# Substitutions in a nanobody designed against a HicB family antitoxin

The target is a type II toxin-antitoxin system HicB family antitoxin from a Candidatus Diapherotrites archaeon.

Target sequence: MARSQERLFTAVLTKEGKWYVSYNPETGVASQGRNKEGALKNLKEAVELYLEDDDVTLPEIREVAEFKAKIKATA

Starting nanobody, numbered sequentially along the chain: EVQLVESGGGLVQAGGSLRLSCAASGRTEGIVALGWFRQAPGKERTFVARIRWSSGATYYADSVKGRFTISRDNAKNTVYLQMNSLKPEDTAIYYCAALVKYPSGIKVPYWGQGTQVTVSS

The two are predicted to dock like this:
């Protein structure tokens, strides 16, 4: 009986110069790629290296929200 | 920075065995896991096995359970993949990977350059 399953994980993507950085808040794992698809693929691999099949208790992401804050404009 | 160097790949007949090694060097203090991925020709790289650095706990992809064993040498920052009962579908480039935790809590992967394993029928 196969024990592997697919689970959805959150990816936060930011563009930093020529690179996309990918971050998974549930695990604290980060990776990067030359495009969004590569950054996500690399993040998936890194998360798989981290996770255990049987005993992983991860925080659940319920919501991603936006908020405003005062900031100083720069050049 | 962590550097990973794989060795032990080669050509082997179906039913045979190989042992891969991965030596980690550099800033290895933060390693939380090491493992192996493989990439067959024309396919995406997929997870094979990993070992947690501190506890020694192991986890395997279903396709290799019972045939492959991951282990570590406490003295050498080295992990091994013992591959038994090899099949042609195990033919791939095998990559060592390490996950390193930084003081911020972020975990970042590092990869070796890969070693070729070819299993002939």

All structures and binding effects described here are computed predictions rather than measurements.

1. The predicted effect of L34G in CDR1 and G105R in CDR3 on binding is negative. In the parent sequence, L34 only grazes target L49, and G105 target G28. The candidate cannot be placed reliably, and such marginal contacts do not explain why.

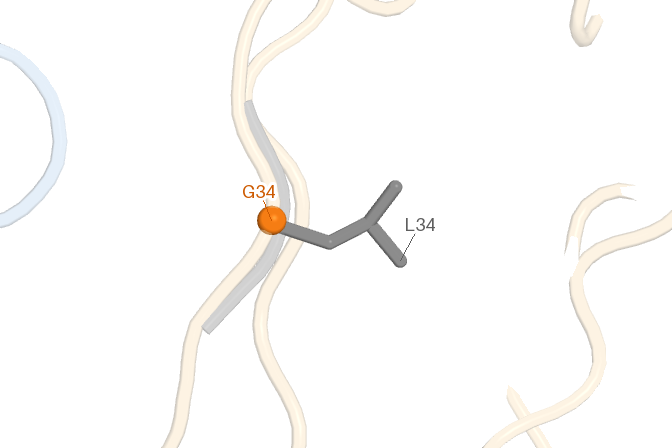
L34G, with no target residue near enough to draw; close-ups show old side chains in gray, new ones in orange and target residues in blue. The close-ups each come from a single predicted structure, whose polar contacts are dashed; the text goes by what most predictions agree on, which may be fewer bonds.

2. With L34H in CDR1 and R50Y in CDR2, predicted binding falls sharply, leaving no dependable pose. L34 contributes little direct contact, but R50 lies against target L49, hydrogen-bonds to the L51 backbone and forms a salt bridge with E52. Tyrosine cannot supply that charge, a plausible cause, although L34H may contribute.

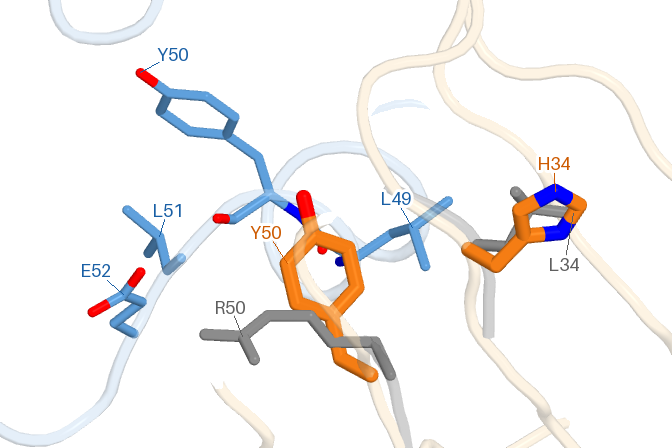
R50Y and L34H, overlaid on the parent pose, with target L49, Y50, L51 and E52.

3. The Y59R variant, altered in CDR2, is predicted to engage the target more strongly than the parent sequence. Tyrosine merely rests against target D53. Arginine forms a salt bridge with it, contacts L51 and E52, and hydrogen-bonds to the E48 backbone, while binder R50 gains a bond to the target L49 backbone. A long, positive hydrogen-bond donor appears to suit this acidic stretch, and Y59R is carried forward.

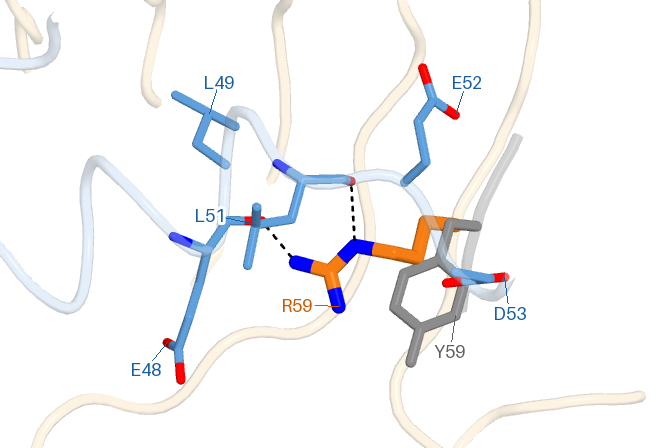
Y59R with target E48, L49, L51, E52 and D53.

4. The complex carrying R50H in CDR2 and I106V in CDR3 is predicted to be far weaker than the parent complex, and its arrangement is uncertain. I106 only skims target Y23, G28 and A30. The likelier cause is histidine, which is probably too short and too weakly charged to reproduce the bonds of R50 to the target backbone and E52.

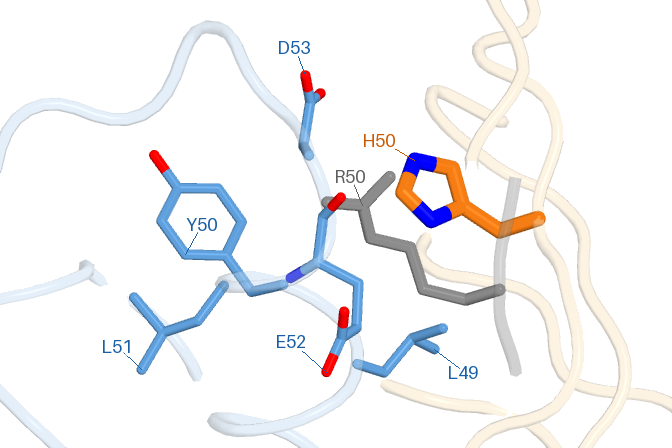
R50H with target L49 through D53.

5. The computed effect of R59I in CDR2, with A98T and P109L in CDR3, is strongly negative. Isoleucine cannot make the polar bonds of R59, leucine replaces a compact proline seated against target S31 and A46, and threonine adds bulk near target L49. Without a trustworthy pose, these possible causes cannot be separated.

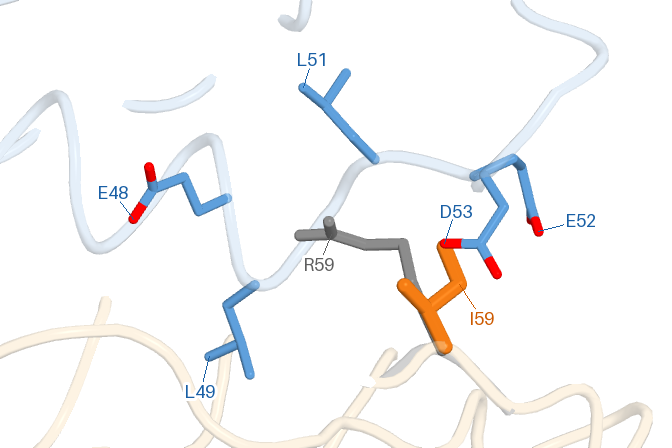
R59I, overlaid on the parent pose, with target E48, L49 and L51 through D53.

6. With R52F in CDR2 and L99F in CDR3, predicted binding drops steeply and no convincing complex emerges. Phenylalanine cannot make the bonds of R52 to target E52 and the Y50 backbone. L99 fits against target V29, L49 and Y50, a hydrophobic patch that an aromatic ring may crowd. Either substitution could be responsible.

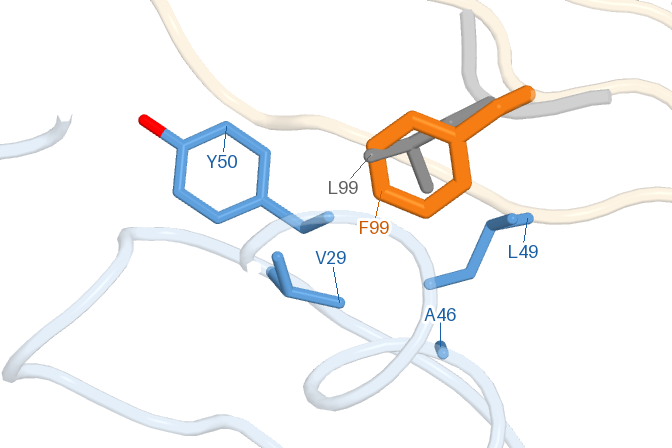
L99F with target V29, A46, L49 and Y50.

7. The variant with R59V in CDR2 and I106W in CDR3 is expected to engage the target less strongly than the parent sequence. Tryptophan makes fuller contact than isoleucine, covering target V21, Y23 and A30. Valine, however, retains only the contact with target E52, and framework F47 leaves target E48. The lost polar bonds of R59 seem to outweigh the added packing.

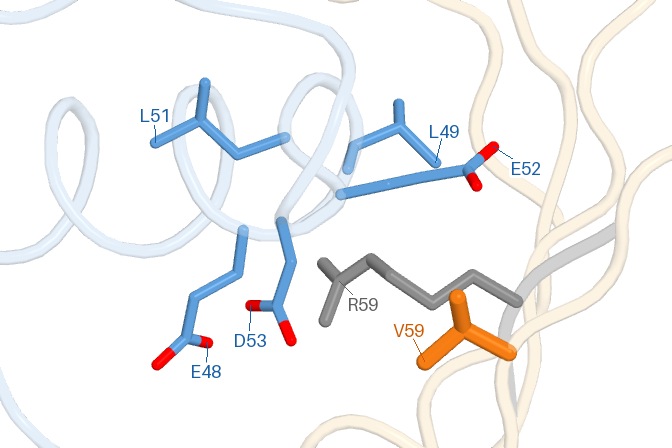
R59V with target E48, L49 and L51 through D53.

8. The complex with A97Y, at the start of CDR3, is predicted to be much weaker than the parent complex and has no well-defined pose. Alanine sits at the edge of contact with target L49. As this is the only substitution, the result suggests too little room for an aromatic ring.

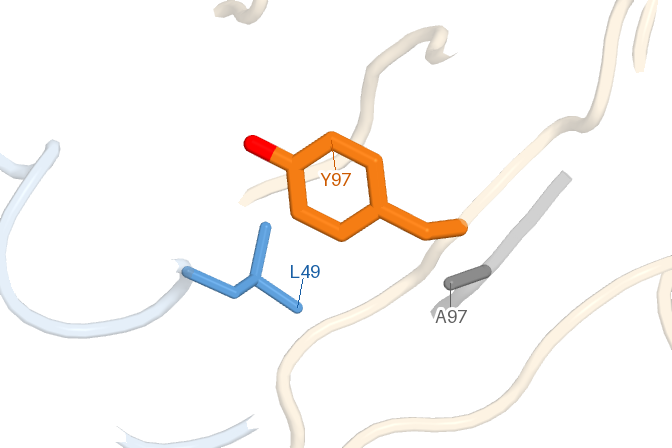
A97Y with target L49.

9. The predicted effect of L34M in CDR1 and R52N in CDR2 is positive. Methionine, like leucine, only brushes target L49. Asparagine hydrogen-bonds to target E52 in place of the arginine salt bridge, and binder R50 takes over the bond to the target Y50 backbone. Binder A97 settles against target L49, although R59 loses its salt bridge with D53. A smaller neighbor may let R50 sit better, but the credit cannot be assigned, and both substitutions enter the parent sequence.

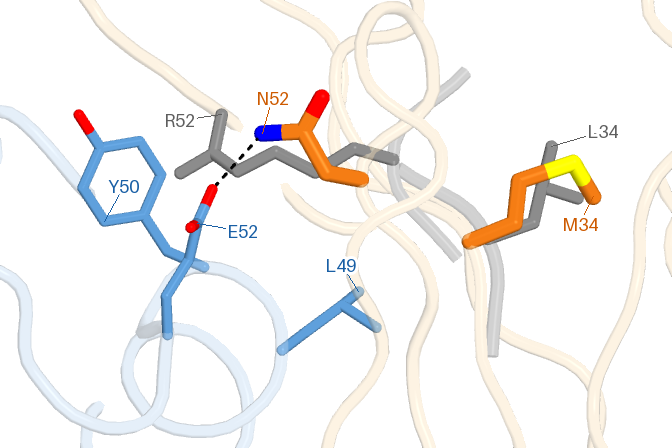
R52N and L34M with target L49, Y50 and E52.

10. With the reversion N52R in CDR2 and I106L in CDR3, computed binding declines. Leucine keeps the contact with target Y23 and adds A30. R52 again bonds to target E52 and the Y50 backbone, but R50 loses both of those interactions, even as R59 recovers its salt bridge with D53. The two arginines appear to compete for the same partners.

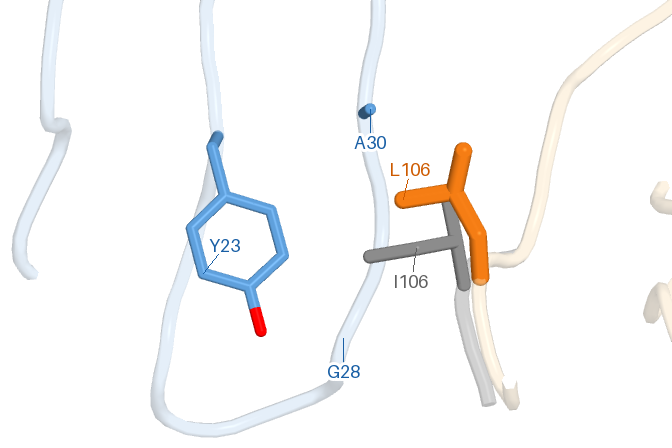
I106L with target Y23, G28 and A30.

11. The variant combining N52F in CDR2 with I106Y and P109L in CDR3 is predicted to engage the target far less strongly than the parent sequence. No reliable pose is found. Phenylalanine cannot hydrogen-bond to target E52, and larger side chains replace those facing target Y23 and A46. Both F52 and L109 appeared in earlier unfavorable combinations, but neither is isolated.

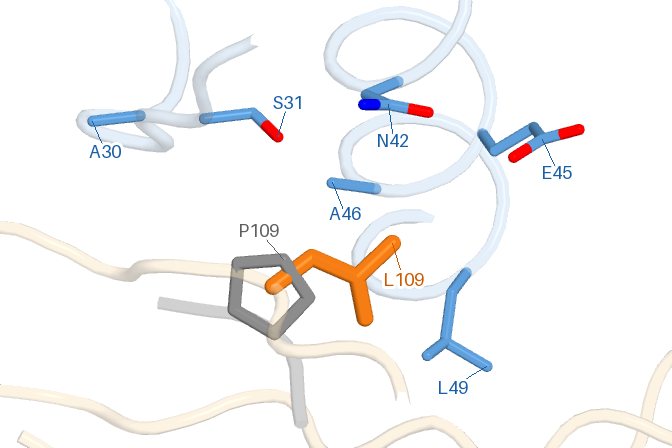
P109L with target A30, S31, N42, E45, A46 and L49.

12. The complex with I106T in CDR3 is predicted to be less tight than the parent complex. Isoleucine rests against target Y23, whereas the smaller, polar threonine only grazes G28 and A30. Binder R50 also loses its bond to the target Y50 backbone. In this background, hydrophobic contact with Y23 appears useful.

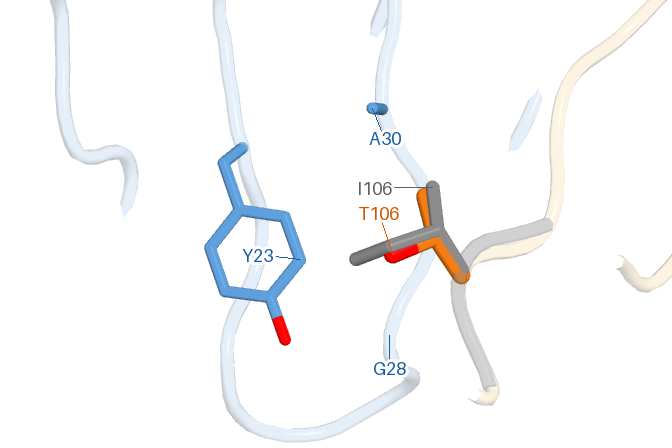
I106T with target Y23, G28 and A30.

13. The modelled effect of P109Y in CDR3 is strongly negative, and the complex becomes uncertain. Proline lies against A46 on the target helix and restrains the binder backbone. Tyrosine probably crowds the helix, loosens the loop, or both.

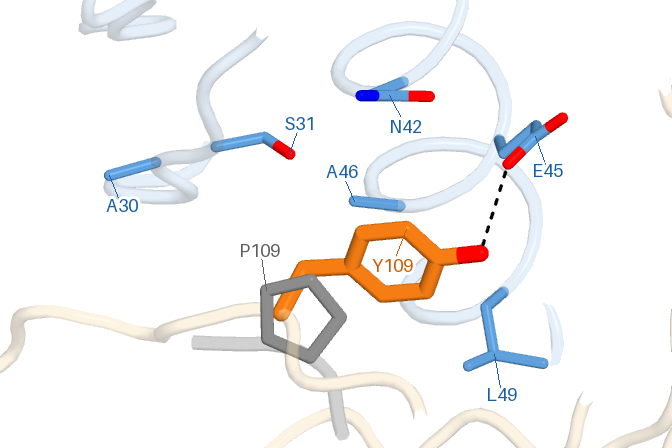
P109Y with target A30, S31, N42, E45, A46 and L49.

14. With R50L, A57H and R59M, all in CDR2, predicted binding goes down and the pose shifts. L50 lies against target E52 and D53, and M59 against D53 and D54, without the polar bonds of either arginine. H57 contacts target D54 and hydrogen-bonds to D55, beyond the reach of alanine. Framework F37 and F47 leave target E45 and E48, respectively, suggesting that the arginines help hold the binder on the helix.

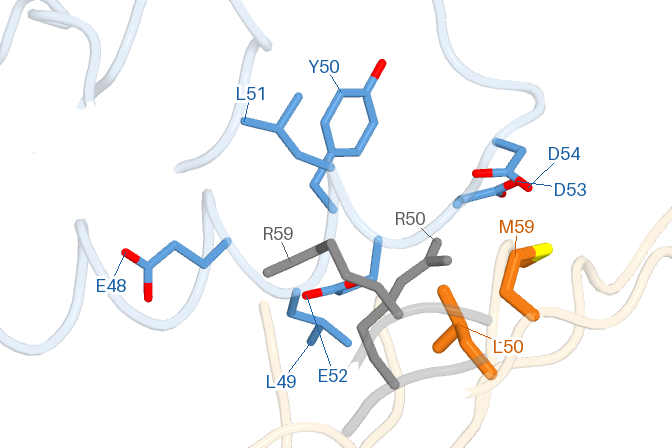
R50L and R59M with target E48 through D54.

15. The variant with S54E in CDR2 and Y102L and I106T in CDR3 is predicted to engage the target more strongly than the parent sequence. Neither position 54 nor 102 makes a persistent target contact before or after, and T106 only skims target Y23, which isoleucine rested against. The contacts do not explain the gain. Since I106T alone was unfavorable, one or both of its companions presumably act indirectly. All three are retained.

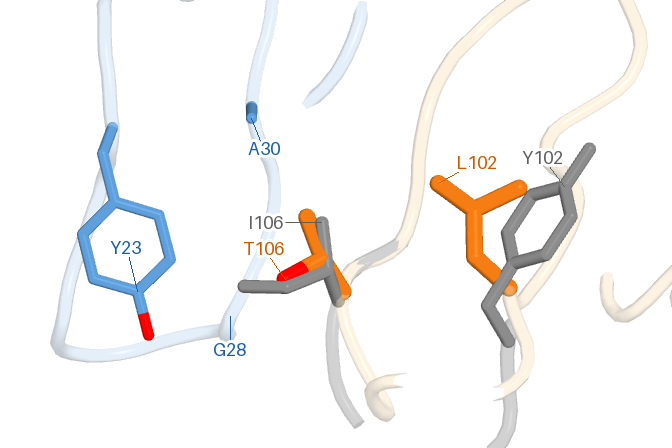
I106T and Y102L with target Y23, G28 and A30.

16. The complex with A33S in CDR1 and T58V in CDR2 is expected to be less tight than the parent complex. Position 58 remains marginal to target D53. Serine adds a hydrogen bond to the target L49 backbone, and R59 regains its salt bridge with D53. However, R50 loses its bonds to the target L49 and Y50 backbone, and R59 its bond to L51. Serine may displace R50, gaining one backbone bond at the cost of several.

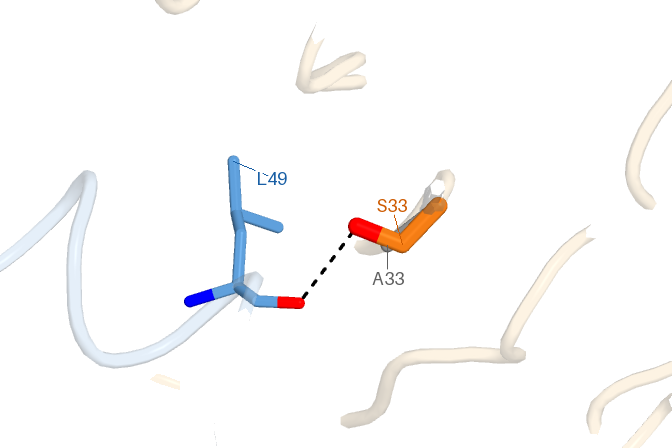
A33S with target L49.

17. The predicted effect of A97H and P109V, both in CDR3, is strongly negative, with no credible pose. A97 and P109 fit against target L49 and A46, respectively. Histidine adds bulk and valine removes the proline ring, consistent with the earlier intolerance of change at both positions.

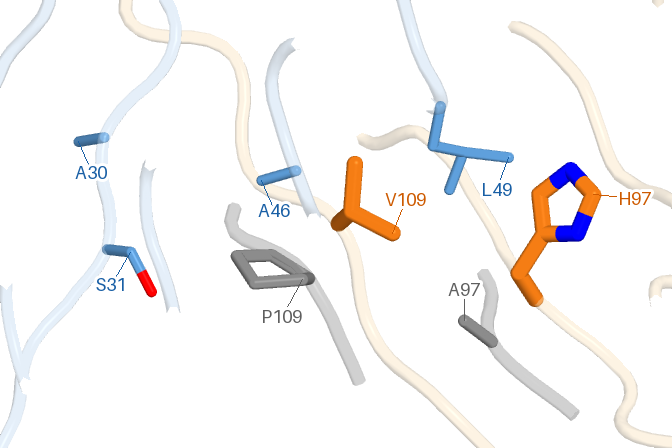
P109V and A97H with target A30, S31, A46 and L49.

Candidate 15 is the best design overall, carrying L34M, R52N, S54E, Y59R, Y102L and I106T. Its predicted binding is far better than that of the starting nanobody, although the modelled interface is only moderately confident.

Final sequence: EVQLVESGGGLVQAGGSLRLSCAASGRTEGIVAMGWFRQAPGKERTFVARINWESGATRYADSVKGRFTISRDNAKNTVYLQMNSLKPEDTAIYYCAALVKLPSGTKVPYWGQGTQVTVSS

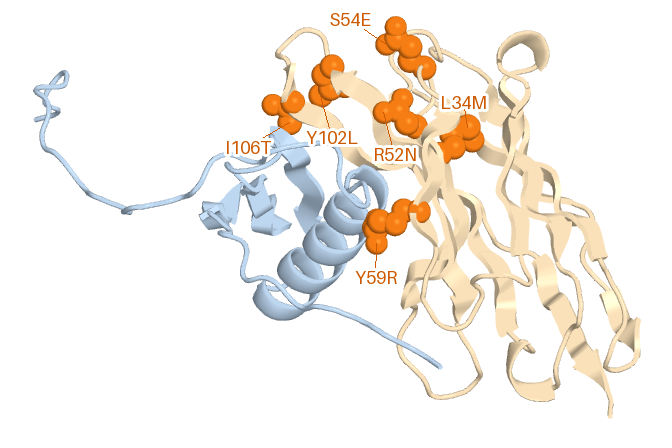
The final complex, with the target pale blue, the binder pale orange and the substituted side chains as orange spheres.

The predictions favor a binder that supplies positive charge and hydrogen-bond donors to target E48 through D53. Arginines at binder positions 50 and 59 bond to the backbone there, and R50 pairs with E52. A short polar residue at 52 appears to leave R50 room. Compact A97 and P109 fit the helix at target L49 and A46, while aliphatic L99 covers V29, L49 and Y50.

Other contacts are present but untested by substitution. Binder K107 pairs backbone to backbone with target G28 and A30, framework F37, F47 and W111 lie against the helix, and binder E44 and R45 form salt bridges with target K41 and E45. The preference at binder position 106 depends on its background.

The predictions most clearly disfavor tyrosine at binder positions 97 and 109. From combined substitutions, they also argue against other replacements there, the loss of R50 or R59, phenylalanine at 52 or 99, and new polar groups that compete with R50 for the target backbone.